Q: What surface does this nanobody cover on its target, a TIGR02301 family protein from Hyphomicrobiales?

Target: MLRMAEVLGSLHYLRNLCGETSSEWRDRMDAIIAAENPDETERLRLVSSFNHGYRAFSDNYLRCTPSALAAIDRYMKEGESLSNEIISRYGN

Starting nanobody: QVQLQESGGGLVQAGGSLRLSCAASGRTIVIYDMGWFRQAPGKEREFVATISSSRGSTYYTDSVKGRFTISRDNAKNTVYLQMNSLKPDDTAVYYCAAILEYPSDYSSPSEYEYWGQGTQVTVSS

A: A mostly helical patch, including the target's H12 and N16, a loop at T21 and S22, charged R26 and D30, and hydrophobic M29, I33, V47 and F50. Numbering is sequential along each chain, not an antibody scheme. All structures and binding effects here are predicted, not measured.

Q: Mutations are in the binder, and the running best begins as the starting design. How is binding favourability affected by I to L at position 31, S to D at 53 and 54, and P to V at 103?

A: It is predicted to fall sharply. Originally, I31 in CDR1 touches the target's H12 and N16, S54 in CDR2 hydrogen-bonds to its D30, and S53 and P103 make only glancing contact. The mutant has no reliable pose. The new aspartates may repel the target's D27 and D30.

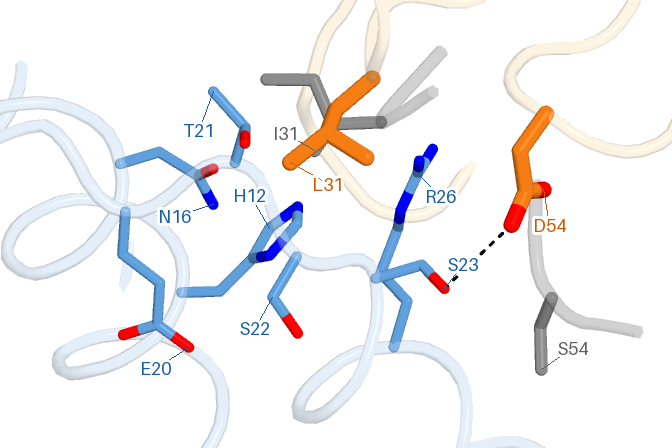
I to L at 31 and S to D at 54 near target H12, N16 and R26, with old side chains gray, new ones orange and target residues blue. In every panel, a dashed line is a polar contact in that particular model; only those that persist from model to model count as bonds in the text.

Q: Is the mutant with Y to R at position 102 a weaker or stronger partner?

A: Weaker, the prediction suggests. Y102 in CDR3 lies against the target's R26, M29, D30, I33, V47 and F50, hydrogen-bonding to D30 and, through its backbone, to N51. Arginine yields no dependable pose; a flexible, charged chain probably suits this largely hydrophobic site poorly.

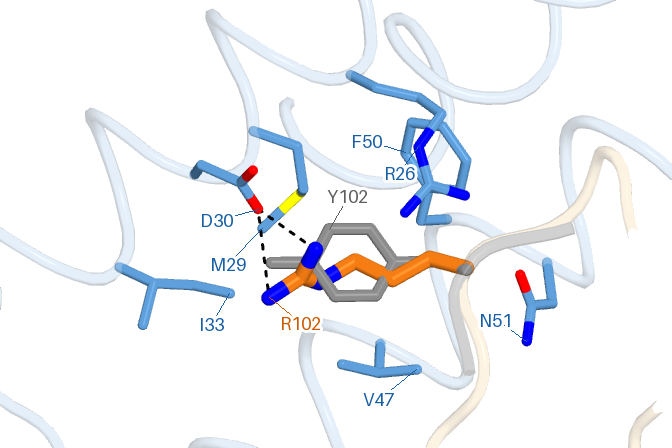
Y to R at 102, with target M29, D30 and F50.

Q: Would E to L at position 101 with Y to I at 102 make a stronger or weaker candidate?

A: Much weaker, as modelled. Leucine cannot keep the salt bridge from E101, in CDR3, to the target's R55, and isoleucine lacks tyrosine's ring and hydroxyl. The pose is uncertain, and the two effects cannot be separated.

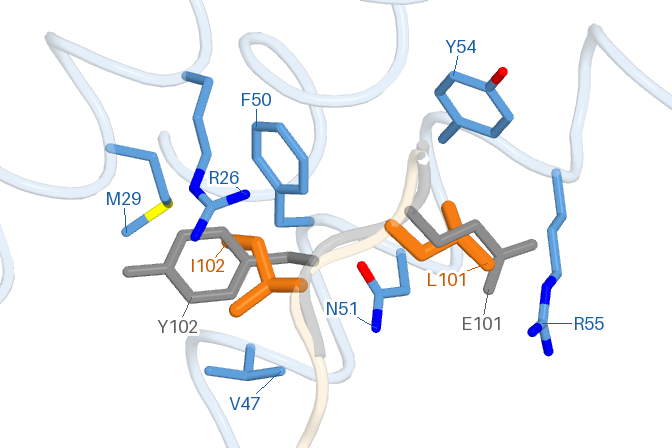
E to L at 101 and Y to I at 102, with target F50, Y54 and R55.

Q: What happens to binding with D to E at position 33 and Y to F at 102?

A: It is expected to drop. D33 in CDR1 forms a salt bridge with the target's R26, which a longer acid might misalign. Phenylalanine loses the hydroxyl that can bond to the target's D30. Either could matter, and no clear pose emerges.

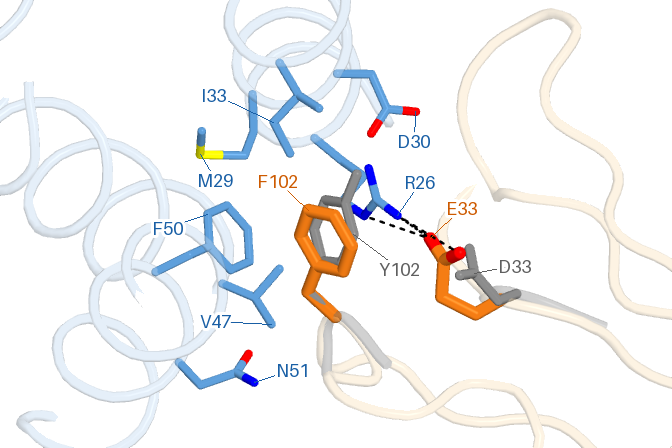
D to E at 33 and Y to F at 102, with target R26 and D30.

Q: How does E to A at position 101 rank against the running best?

A: Above it in predicted binding, so it becomes the running best. Alanine gives up the salt bridge to the target's R55, still touches Y54 and gains a backbone hydrogen bond to R26. The binder's R27 now reaches the target's N16 and L17, while its S54 loses the bond to D30. A smaller side chain may let the loops settle differently.

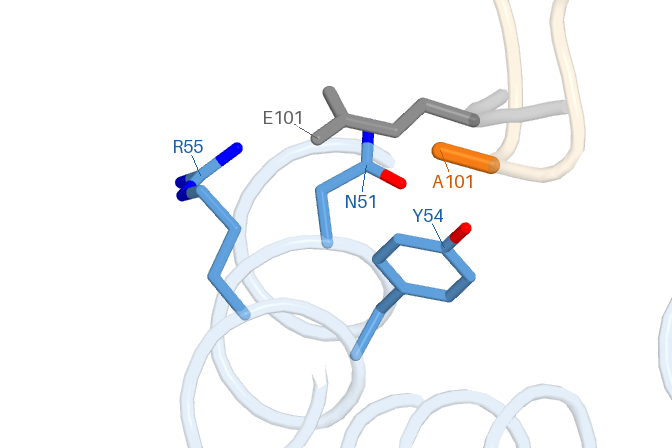
E to A at 101, with target N51, Y54 and R55.

Q: For tighter binding, is Y to I at position 102 with E to L at 113 worth synthesizing?

A: No, it is predicted to bind far worse. Besides losing the tyrosine, it removes a hydrogen bond from E113, in CDR3, to the target's Y54, which leucine's side chain cannot make. No trustworthy pose remains.

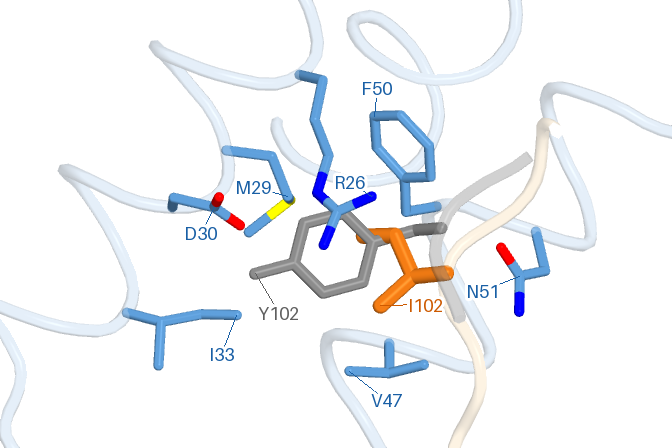
Y to I at 102, with target M29, D30 and F50.

Q: How is favourability affected by I to F at position 31 and L to F at 100?

A: It rises in the prediction, and both join the running best. F100 in CDR3 keeps leucine's contacts with the target's H12 and Y54, including a backbone hydrogen bond to H12, and adds N16 and T21. F31 stays on the target's T21, S22 and S23 but leaves N16. Broader rings plausibly cover this surface better, though the credit cannot be divided.

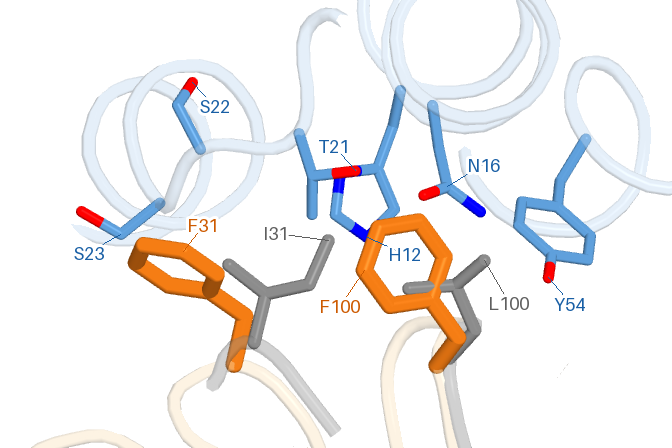
I to F at 31 and L to F at 100, with target H12, N16, T21 and Y54.

Q: Do F to Q at position 31, S to E at 53, F to Y at 100 and P to E at 103 give a weaker or stronger partner?

A: Far weaker, by prediction. Q31 and Y100 keep their predecessors' contacts and even add hydrogen bonds. E103 loses proline's contact with the target's R26, as does the backbone of A101, and E53 only grazes that arginine. Extra acids near the target's D27 and D30 may be costly, but the contacts do not settle it.

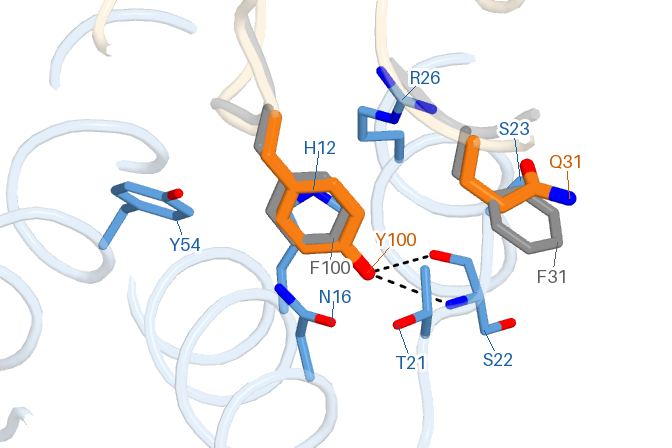
F to Q at 31 and F to Y at 100, with target T21, S22 and R26.

Q: Would R to L at position 27, D to F at 33, F to Y at 100 and E to Q at 113 make a stronger or weaker candidate?

A: Much weaker, the model suggests. The binder loses R27's hydrogen bonds to the target's N16, D33's salt bridge to R26 and E113's hydrogen bond to Y54. F33 merely rests against R26. New bonds, including one from Y100 to the target's S22 backbone, apparently cannot compensate.

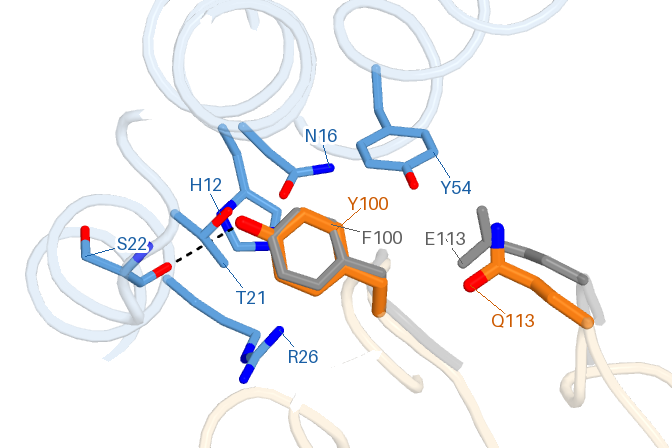
F to Y at 100 and E to Q at 113, with target S22 and Y54.

Q: What happens to binding with D to G at position 33?

A: It is predicted to go down. Glycine makes no lasting contact, so the salt bridge to the target's R26 disappears. The binder's F31, S53 and F100 gain hydrogen bonds to R26 while A101 loses one, but neutral partners seem a poor substitute for the charge.

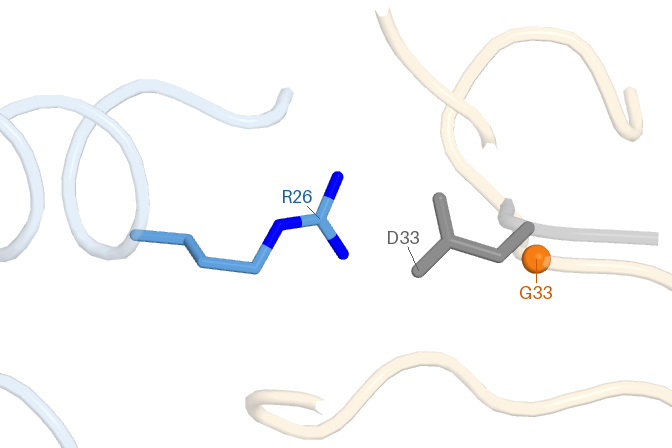
D to G at 33, with target R26.

Q: Where does F to M at position 100 with Y to I at 102 rank?

A: Far below the running best in predicted binding. Both of these CDR3 rings go, one from the target's H12 and Y54, the other from around M29 and F50. The pose is unresolved, but aliphatic replacements may fill these sites less well.

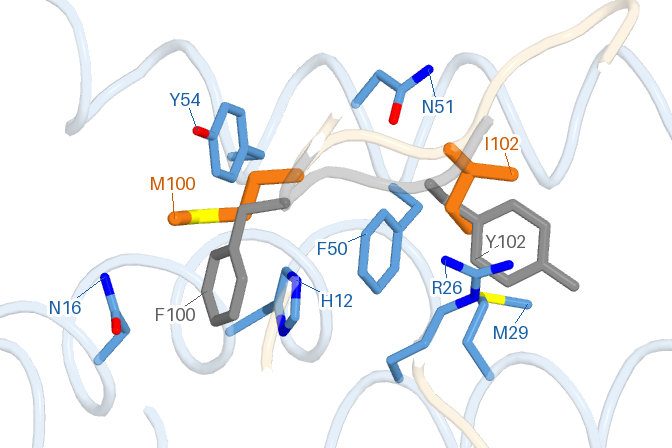
F to M at 100 and Y to I at 102, with target H12, F50 and Y54.

Q: Is F to N at position 100 worth synthesizing?

A: No, its predicted binding is far worse. Asparagine holds on to the target's H12, even adding a hydrogen bond, but loses N16, T21 and Y54. Coverage seems to matter more here than one extra polar bond.

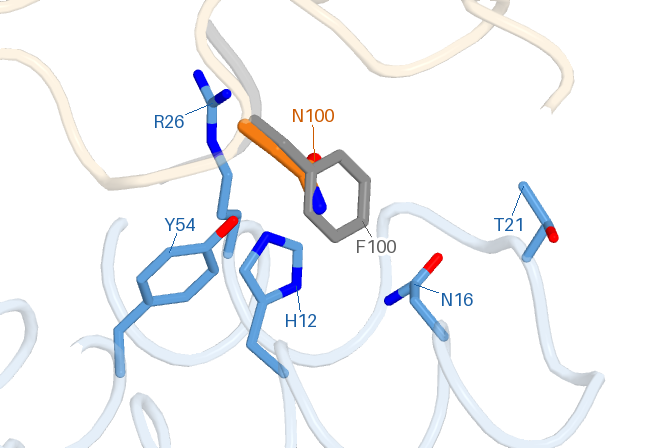
F to N at 100, with target H12, N16, T21 and Y54.

Q: How is favourability affected by R to Y at position 27?

A: Computed favourability falls steeply. R27 in CDR1 hydrogen-bonds to both the side chain and backbone of the target's N16, whereas tyrosine finds no steady partner. The binder's F31 and F100 also lose some packing, suggesting that the long, hydrogen-donating arginine secures this edge.

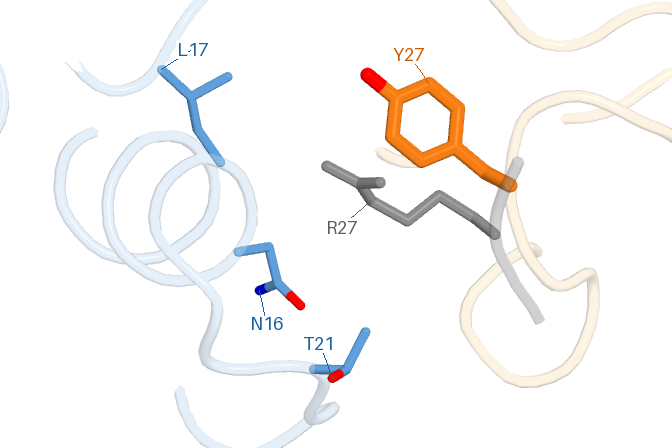
R to Y at 27, with target N16, L17 and T21.

Q: Do D to W at position 33 and Y to Q at 102 give a weaker or stronger partner?

A: A far weaker one is predicted. Tryptophan cannot form the salt bridge to the target's R26, and glutamine offers little to the hydrophobic patch around F50. Without a reliable pose, these remain inferences.

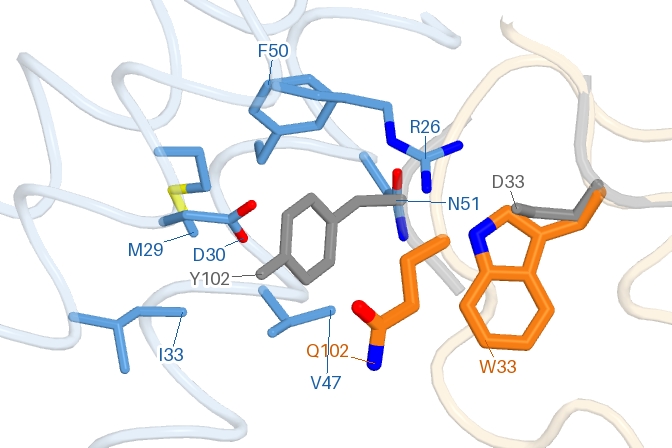
D to W at 33 and Y to Q at 102, laid onto the earlier design's pose, with target R26 and F50.

Q: Would F to V at position 100 make a stronger or weaker candidate?

A: Much weaker, in the model, and its placement is uncertain. Valine is hydrophobic but probably too short to span the target's H12, N16, T21 and Y54 as phenylalanine does.

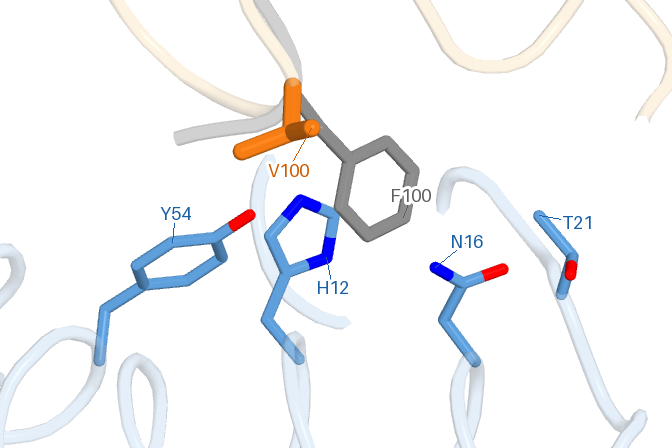
F to V at 100, laid onto the earlier design's pose, with target H12, N16, T21 and Y54.

Q: What happens to binding with S to R at position 53, I to R at 99, S to R at 104 and S to D at 110?

A: It is expected to improve, and all four enter the running best. Where serine only brushed the target's R26, R53 forms salt bridges with D27 and D30, despite lying near R26's like charge. R104 in CDR3 turns a faint touch on the target's V47 into packing against L44 and V47. R99 still hardly meets the target, and D110 has no stable contact. R53 and R104 are plausible contributors, but neither is tested alone.

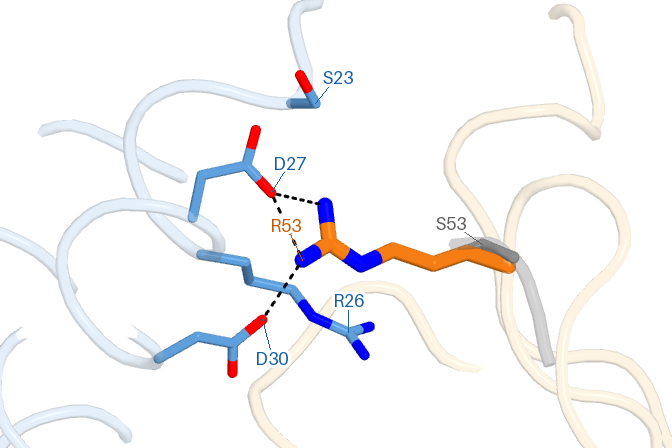
S to R at 53, with target R26, D27 and D30.

Q: How does Y to N at position 102 with R to K at 104 rank?

A: Far below the running best, by prediction, with no convincing pose. Asparagine is probably too small and polar for tyrosine's site. Lysine keeps the charge, and its effect on packing against the target's L44 and V47 is unknown.

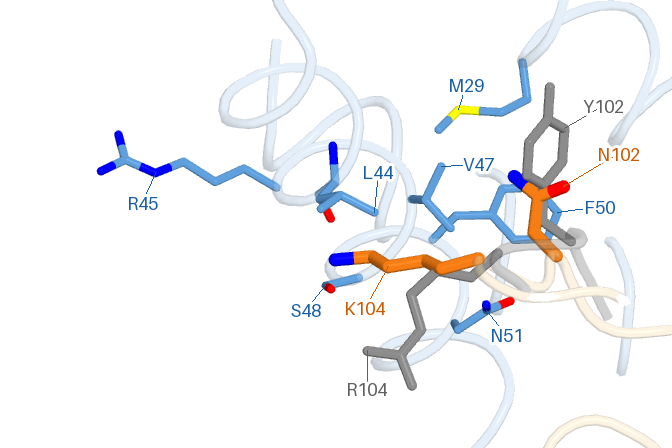
Y to N at 102 and R to K at 104, laid onto the earlier design's pose, with target L44, V47 and F50.

Q: Which design is best overall?

A: The one carrying F31, R53, R99, F100, A101, R104 and D110. Its modelled interface is confident, and its predicted binding is far better than the start's.

Final nanobody: QVQLQESGGGLVQAGGSLRLSCAASGRTIVFYDMGWFRQAPGKEREFVATISRSRGSTYYTDSVKGRFTISRDNAKNTVYLQMNSLKPDDTAVYYCAARFAYPRDYSSPDEYEYWGQGTQVTVSS

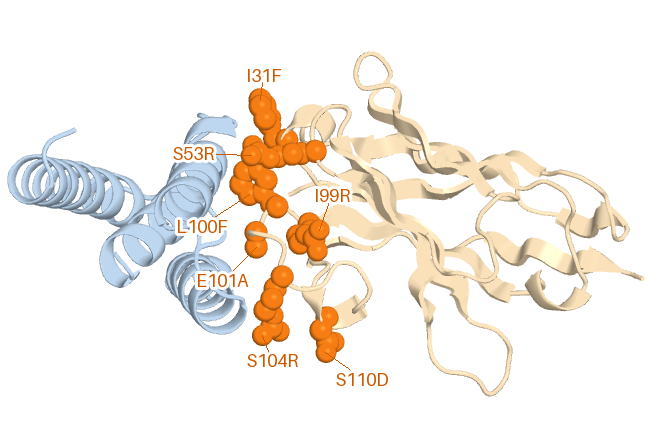
The final complex, with the target pale blue, the binder pale orange and side chains that differ from the start as orange spheres.

Q: What does this target want from a binder?

A: The predictions favor tyrosine at 102, covering the target's hydrophobic patch and bonding to D30, and phenylalanine at 100, spanning H12 to Y54. They favor arginine at 27 for the target's N16, aspartate at 33 for its R26, and small alanine at 101. F31, R53, R104 and E113 also look useful, though the evidence comes only from combined mutations.

They disfavor replacing Y102, putting a small side chain at 100, or removing R27 or D33. Added acids near the target's D27 and D30 are also suspect, and extra hydrogen bonds do not appear to make up for lost packing or charge pairing.